# Design review: a nanobody against a Thermofilaceae CRM domain-containing protein

The target is a CRM domain-containing protein from Thermofilaceae.

Target sequence: MRGGSRLRKLLRLPQGFITARTTSQTMSSSVFQRKDVPVVNVGKKGLDEGVIEEINNILESRGIVKVKLLKNFRETYGLSPEEVAVIISQRLGAEILGVRGFVIAFRKRRAA

Starting nanobody: QVQLVESGGGLVQAGASLRLSCAASGSISSGIYKNMGWYRQAPGKQRELVAAINLGSGYTNYADSVKGRFTISRDRAKNMVYLQMNSLKPEDTAVYYCNFLEYVNYRLVHSWGQGTQVTVSS

Here is the predicted structure of the unmutated complex.
Amino acid sequence: MRGGSRLRKLLRLPQGFITARTTSQTMSSSVFQRKDVPVVNVGKKGLDEGVIEEINNILESRGIVKVKLLKNFRETYGLSPEEVAVIISQRLGAEILGVRGFVIAFRKRRAA
Amino acid sequence: QVQLVESGGGLVQAGASLRLSCAASGSISSGIYKNMGWYRQAPGKQRELVAAINLGSGYTNYADSVKGRFTISRDRAKNMVYLQMNSLKPEDTAVYYCNFLEYVNYRLVHSWGQGTQVTVSS
């Protein structure tokens, strides 16, 4: 099932759209297969300052991060992974690489 | 703080339509990311998302059980959100809650309405 049009619409706010630009789940899937990408788990505390700073520190040091939405986060807040991706991208200026299940991949935004 | 007032609930026959409305009012929000939407709770069940709309982008999100039957829309000028519910089924029977969600000061903050009953009889 393709969710590309929903993701494109959600991601049109101030940054590039991964699905609009890549058009292929293969590129999104490839980042999700990599074991060397650090993972930040997000639980019932939500997107608090500690979680946001951890994500930011990884983006600054490694250039790439995965964010996994735990069951208790999803039950507490009712947000889709696409919505969480927009929040984090807007807060940190990070580029969204894609969403697979309840895992979101981000890359450090490149200058011009 | 946002205050939410729902209207439009009622008792209808299976196959009928209803339109729910939610008016949002209250203090100025400085938050990043603002959503309005509808959740529902049937007796003995947990509250579940029905539909949501992002107030900036207009992106919509629907529960699978209502796709193709329900439509969320908004009037930006009036801070109103609507849920058009078509082809209602008995399993749609629930209390429907309007919801406002924002991200402010590193916190996801929900505001809830009081709820409106929707009952669908066969």

Every structure and binding outcome here comes from computation rather than experiment.

## Aromatic residues and their loop neighbors

Round 1 changes binder tyrosine 59 to phenylalanine in CDR2 and tyrosine 103 to asparagine in CDR3, numbering sequentially along the chain. The starting nanobody has no reliable placement on the target, so its contacts are unknown. When the pair is modeled, the complex is destabilized. The variant's placement is also uncertain, leaving the loss unexplained.

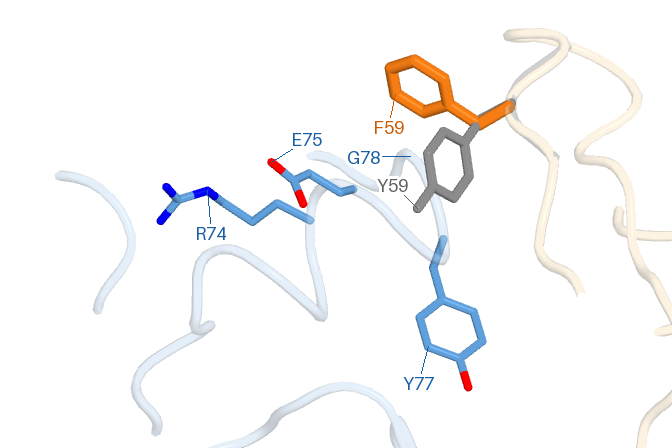
Tyrosine 59 to phenylalanine, overlaid on the new pose, with the old side chain gray, the new orange, and target Arg74, Glu75 and Tyr77 blue. The close-ups each come from a single predicted structure, whose polar contacts are dashed; some don't hold up in repeat predictions, and the text doesn't count them.

Round 2 changes glycine 56 to methionine in CDR2 and tyrosine 106 to valine in CDR3. Our model suggests that this hinders recognition of the target. No dependable pose shows why.

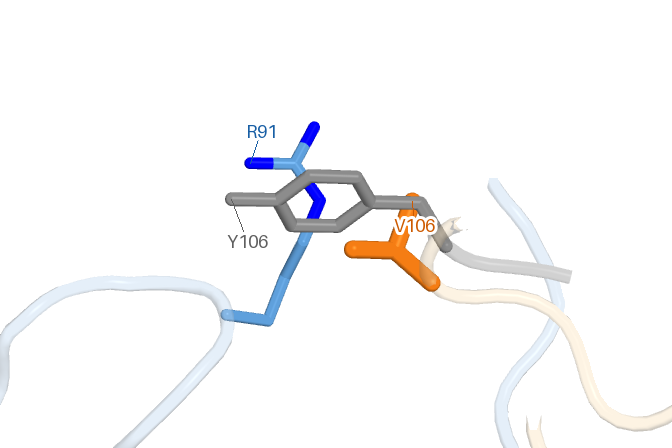
Tyrosine 106 to valine, overlaid on the new pose near target Arg91.

Round 3 changes tyrosine 33 to arginine in CDR1 and glycine 56 to serine. Our model estimates that binding diminishes. Trading a ring for a charge may cost packing, but the contacts remain unresolved.

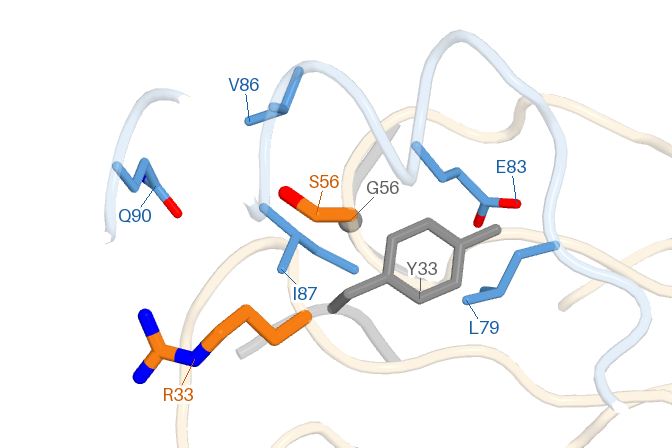
Tyrosine 33 to arginine and glycine 56 to serine, with target Leu79, Glu83 and Ile87.

Round 4 changes tyrosine 33 to phenylalanine and glycine 56 to histidine. My read of the prediction is probably no real difference in affinity. Keeping a ring at 33 may be the gentler choice, though the pose stays uncertain.

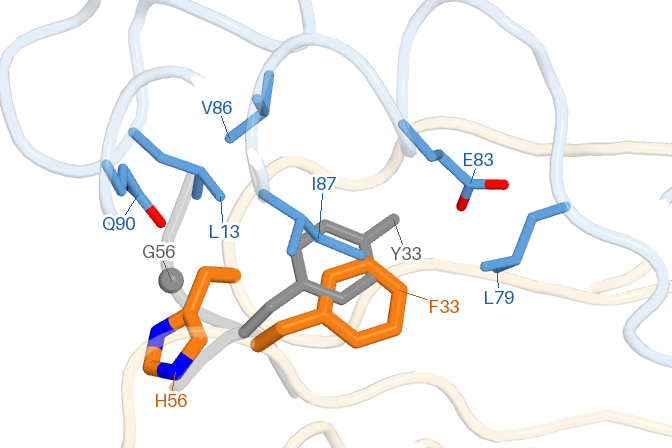
Tyrosine 33 to phenylalanine and glycine 56 to histidine, with target Leu79, Glu83 and Ile87.

Round 5 changes leucine 101 to tyrosine and tyrosine 106 to glutamine, both in CDR3. These replacements are predicted to render the binder less potent at binding. No trustworthy contacts account for it.

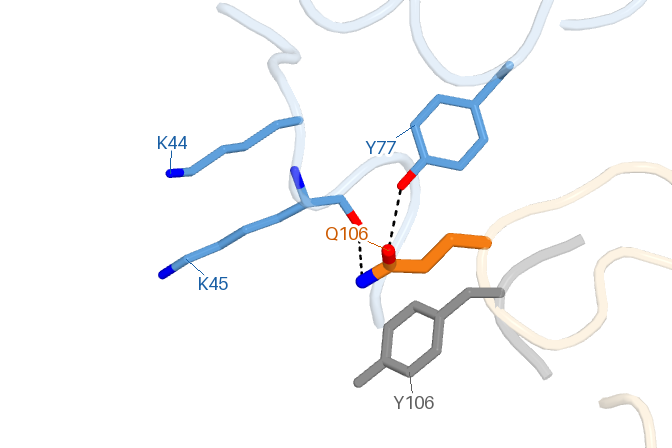
Tyrosine 106 to glutamine, overlaid on the new pose near target Lys44, Lys45 and Tyr77.

Round 6 changes tyrosine 103 to isoleucine and tyrosine 106 to valine. Predicted affinity stands below that of the working design, still the starting nanobody. Smaller branched side chains may be poor substitutes for rings, although no clear pose confirms this.

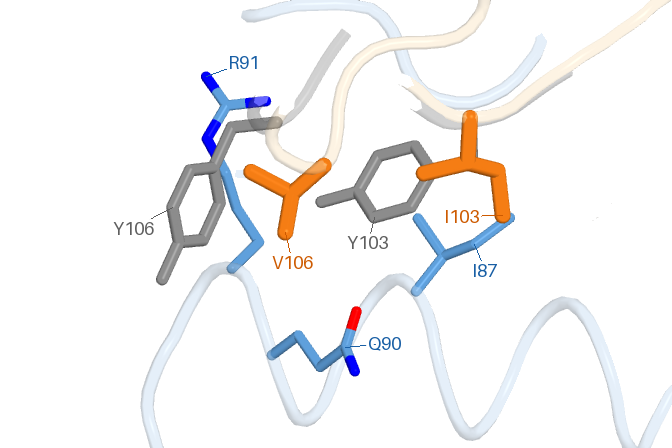
Tyrosine 103 to isoleucine and tyrosine 106 to valine, overlaid on the new pose near target Ile87, Gln90 and Arg91.

Round 7 changes glycine 56 to proline and threonine 60 to proline in CDR2, and leucine 108 to serine in CDR3. The modeled complex is destabilized. Prolines restrict the backbone and serine removes hydrophobic surface, but with placement unsettled, either explanation is conjecture.

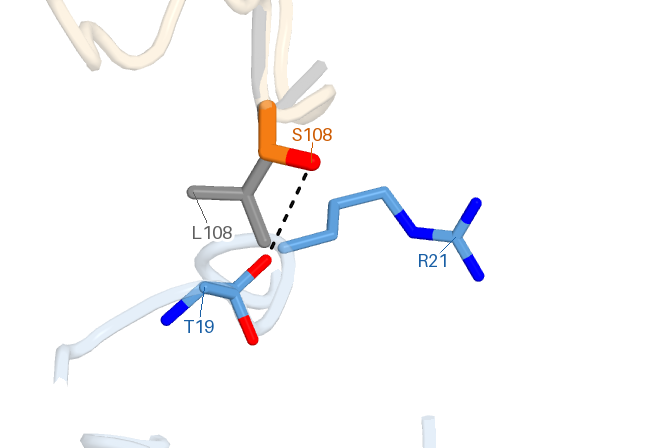
Leucine 108 to serine, overlaid on the new pose near target Thr19 and Arg21.

## The CDR1 and CDR2 surface

Round 8, again on the starting nanobody, changes asparagine 35 to arginine in CDR1 and glycine 56 to serine. Our model suggests that this enhances recognition, and the variant becomes the working design. A definite pose emerges, in which binder Arg35 forms a salt bridge with Glu83 on a target helix, while binder Ser56 makes no lasting contact. Charge pairing is the likelier cause, though neither replacement is tested alone.

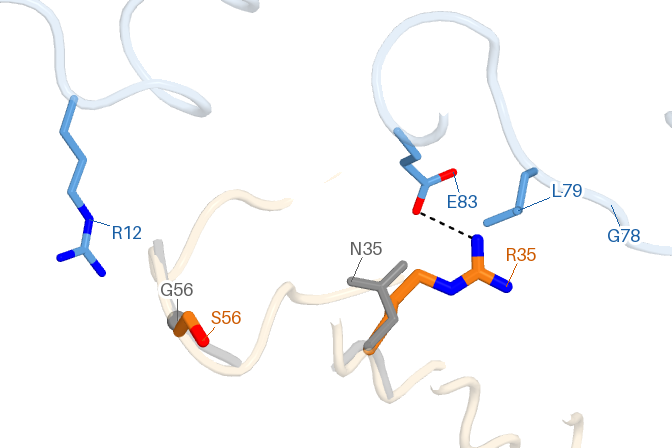
Asparagine 35 to arginine and glycine 56 to serine, with target Arg12, Leu79 and Glu83.

## CDR3 and the target surface around Leu47 and Leu79

Round 9 changes tyrosine 103 to leucine and tyrosine 106 to glutamate. Binder Tyr103 lies against target Leu47 and Ile87 and hydrogen-bonds to the Leu47 backbone. Binder Tyr106 covers target Asp48, Glu49, Ile52 and Arg91, hydrogen-bonding to the arginine. Our model estimates that binding falls sharply. The pose becomes unreliable, plausibly because leucine cannot make the hydrogen bond and glutamate brings negative charge toward two acidic residues.

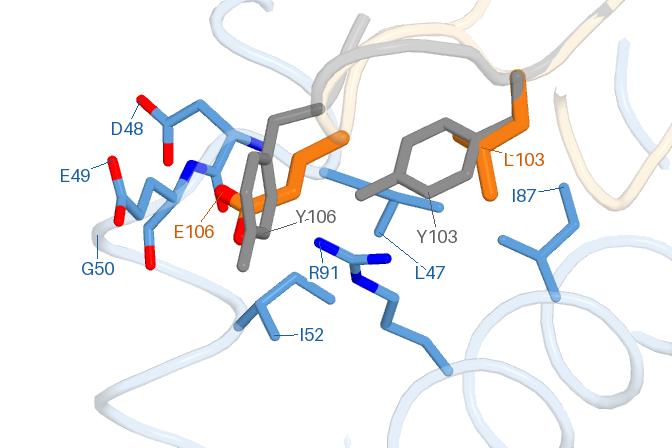
Tyrosine 103 to leucine and tyrosine 106 to glutamate, overlaid on the earlier pose near target Leu47, Asp48, Glu49 and Arg91.

Round 10 changes leucine 101 to valine and leucine 108 to tryptophan. Both leucines touch target Leu79, and binder Leu108 also nestles against target Leu47, Phe73 and Tyr77. I read the prediction as probably a large loss in affinity. No firm placement survives. Valine may be too short for this hydrophobic patch, or tryptophan too bulky.

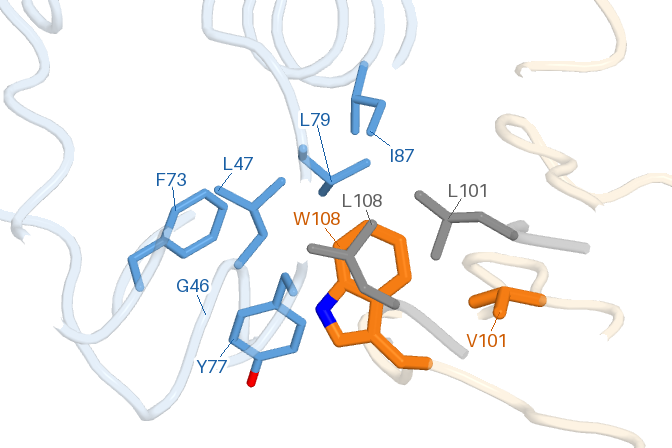
Leucine 101 to valine and leucine 108 to tryptophan, with target Leu47, Phe73, Tyr77 and Leu79.

Round 11 changes serine 56 to threonine and leucine 101 to valine. Of the old residues, only the leucine has a steady partner, target Leu79. The pair is predicted to make the nanobody a much less potent binder. The pose is again uncertain, and two losses sharing binder Val101 cast suspicion on its shorter reach.

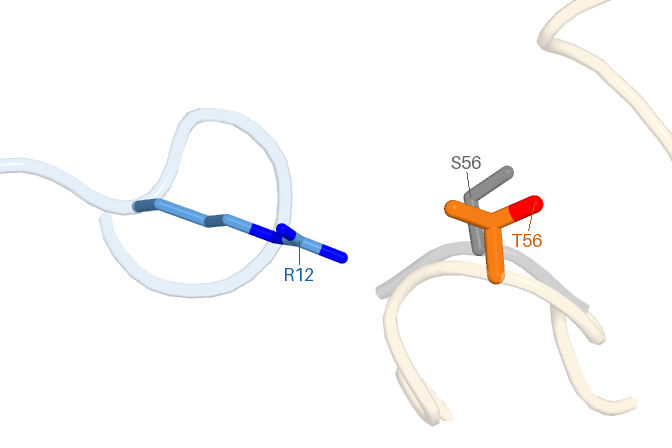
Serine 56 to threonine, overlaid on the earlier pose near target Arg12.

Round 12 changes tyrosine 59 to glutamate and tyrosine 103 to methionine. Binder Tyr59 hydrogen-bonds to target Arg6 and rests on target Lys9 and Leu10, while binder Tyr103 spans target Leu47 and Ile87. Predicted affinity stands far below that of the working design. New contacts cannot be assigned, but methionine lacks the ring and hydroxyl that probably anchor position 103.

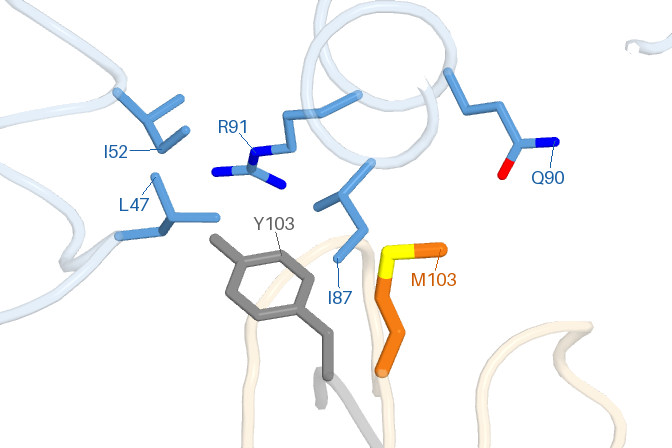
Tyrosine 103 to methionine, with target Leu47, Ile52 and Ile87.

## The target helix from Glu83 to Arg91

Round 13 changes tyrosine 33 to isoleucine and tyrosine 106 to aspartate. Binder Tyr33 touches target Leu79, Glu83 and Ile87 and hydrogen-bonds to the glutamate, while binder Tyr106 meets target Asp48, Glu49, Ile52 and Arg91. When these replacements are modeled, the complex is destabilized. Binder Ile33 still touches target Glu83 and Ile87, binder Asp106 forms a salt bridge with target Arg91, and binder Asn54 gains a hydrogen bond to target Glu83. The new polar contacts apparently fail to repay the lost aromatic packing.

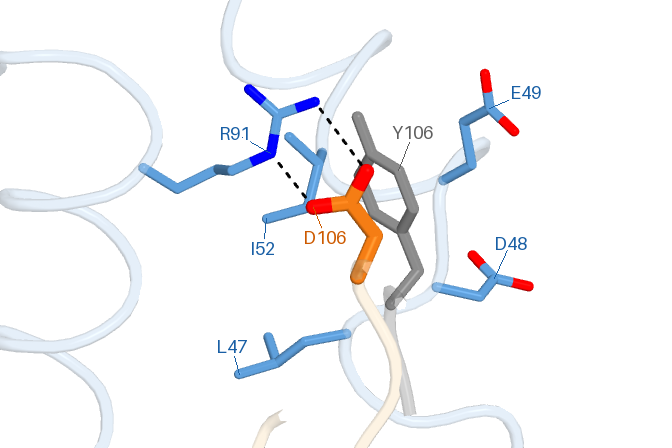
Tyrosine 106 to aspartate, with target Asp48, Glu49, Ile52 and Arg91.

Round 14 changes arginine 35 to lysine and tyrosine 103 to methionine. The old residues hold the salt bridge to target Glu83 and the hydrogen bond to target Leu47, respectively. Our model suggests that recognition is severely hindered. There is no dependable pose, but lysine keeps the charge, making methionine the stronger suspect.

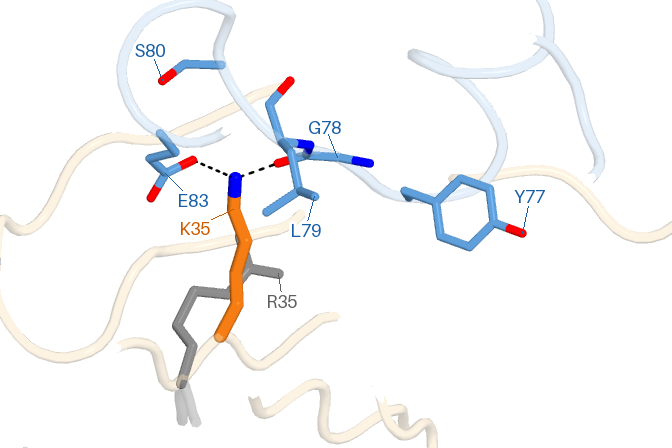
Arginine 35 to lysine, with target Tyr77, Gly78 and Glu83.

## CDR2 and the contacts around target Leu79

Round 15 changes serine 57 to alanine, tyrosine 59 to alanine and tyrosine 103 to asparagine. The serine only grazes target Leu10 and Arg12, whereas the tyrosines engage the target's Arg6 and Leu47 regions. Our model estimates greatly diminished binding. Placement becomes uncertain, probably because two broad rings disappear together.

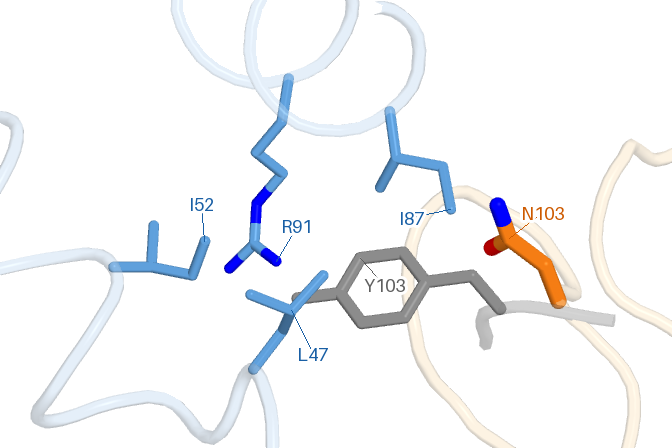
Tyrosine 103 to asparagine, with target Leu47, Ile52 and Ile87.

Round 16 changes tyrosine 59 to valine and leucine 101 to phenylalanine. The tyrosine contacts target Arg6, Lys9 and Leu10, and the leucine contacts target Leu79. My read of the prediction is probably a gain in affinity, and both replacements enter the working design. In a shifted pose, binder Val59 has no steady partner, binder Phe101 stays on target Leu79, and binder Tyr33 gains target Val86. The old contacts at 59 therefore look dispensable, and the gain may reflect better hydrophobic seating.

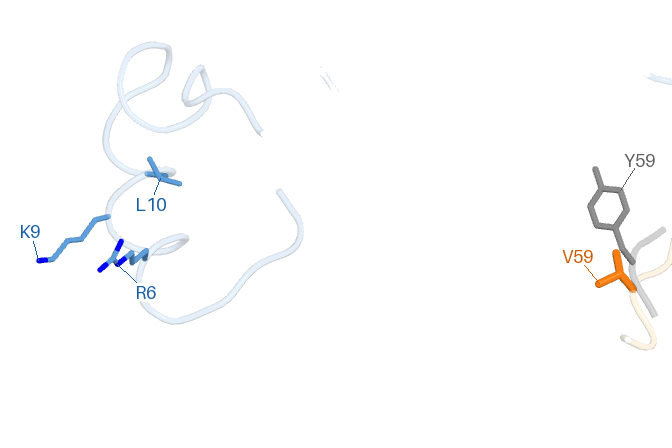
Tyrosine 59 to valine, with target Arg6, Lys9 and Leu10.

Round 17 changes isoleucine 32 to leucine and arginine 35 to lysine in CDR1. The isoleucine leans on target Gln90 and Arg91, and the arginine pairs with target Glu83. The binder is predicted to be about as potent as before, so the working design stays. The pose shifts, with the leucine touching only target Arg91 and the lysine preserving the salt bridge. Either positive side chain seems to serve here, further implicating methionine in round 14.

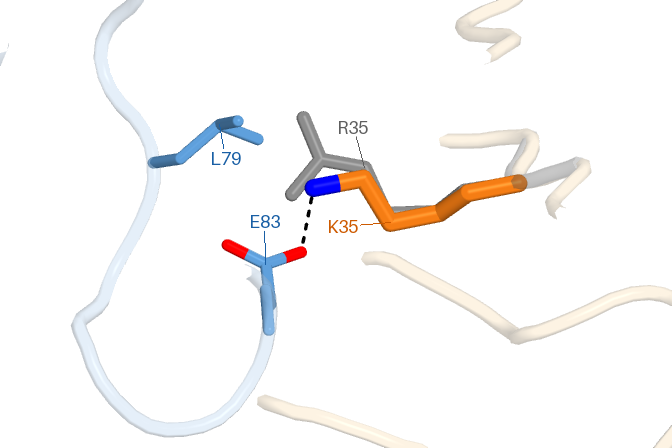
Arginine 35 to lysine, overlaid on the new pose near target Leu79 and Glu83.

Round 18 changes glycine 31 to asparagine in CDR1, serine 57 to isoleucine and phenylalanine 101 to leucine. Only the phenylalanine has a persistent contact, with target Leu79. Predicted affinity stands below that of the working design. The pose moves, binder Leu101 keeps that contact, and neither other replacement finds a partner. The smaller side chain may give up packing without compensation, but the contacts do not settle the cause.

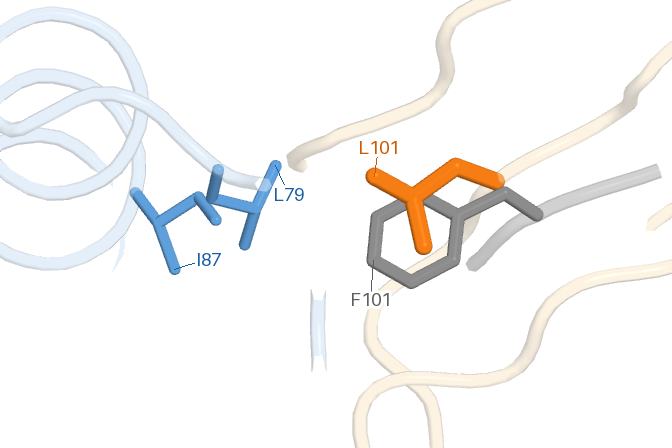
Phenylalanine 101 to leucine, with target Leu79 and Ile87.

Round 19 changes serine 56 to glycine, serine 57 to isoleucine and phenylalanine 101 to leucine. Neither serine steadily touches the target, while the phenylalanine rests on target Leu79. When the trio is modeled, the complex is greatly stabilized, and all three replacements are kept.

The binder repositions so that its Ile57 and Ile32 meet target Val86 and its Leu101 reaches target Tyr77 and Leu79. Binder Arg35 trades its salt bridge for hydrogen bonds to the backbone of target Tyr77 and Gly78. Binder Tyr33 leaves target Val86, and binder Leu108 leaves target Leu47. This variant differs from round 18 only in having glycines at 31 and 56, so backbone freedom at one or both may let the isoleucine settle onto the helix.

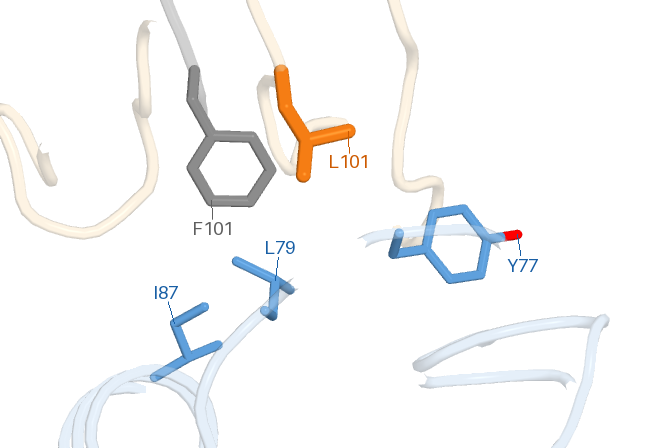
Phenylalanine 101 to leucine, with target Tyr77, Leu79 and Ile87.

## The whole interface

The round 19 design is the best overall, with a confidently modeled interface and far better predicted binding than the start. Its net replacements are asparagine 35 to arginine, serine 57 to isoleucine and tyrosine 59 to valine.

Final nanobody: QVQLVESGGGLVQAGASLRLSCAASGSISSGIYKRMGWYRQAPGKQRELVAAINLGIGVTNYADSVKGRFTISRDRAKNMVYLQMNSLKPEDTAVYYCNFLEYVNYRLVHSWGQGTQVTVSS

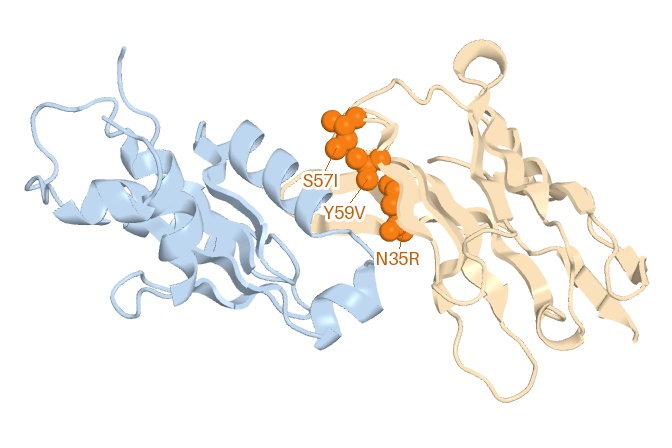
The final complex, with the target pale blue, the binder pale orange and side chains that differ from the start as orange spheres.

In CDR3, the predictions favor tyrosines at 103 and 106. The first packs against target Leu47 and Ile87 and bonds to the Leu47 backbone, and the second covers target Asp48, Glu49, Ile52 and Arg91. Leucines at 101 and 108 suit the patch around target Tyr77 and Leu79, although phenylalanine is also accommodated at 101. Binder His110 adds a hydrogen bond to the backbone of target Thr76.

Along the helix, the predictions favor hydrophobic binder Ile32 and Ile57 on target Val86, a ring at 33 on target Ile87, and polar binder Asn54 at target Glu83. They also favor a long, positive hydrogen-bond donor at 35, which joins binder Asn61 at the backbone of target Gly78, and keeping the glycines at 31 and 56 alongside binder Ile57.

They disfavor nonaromatic residues at 33, 103 and 106, valine at 101, and serine or tryptophan at 108. Each of these appears only alongside other replacements, so the individual warnings remain inferences.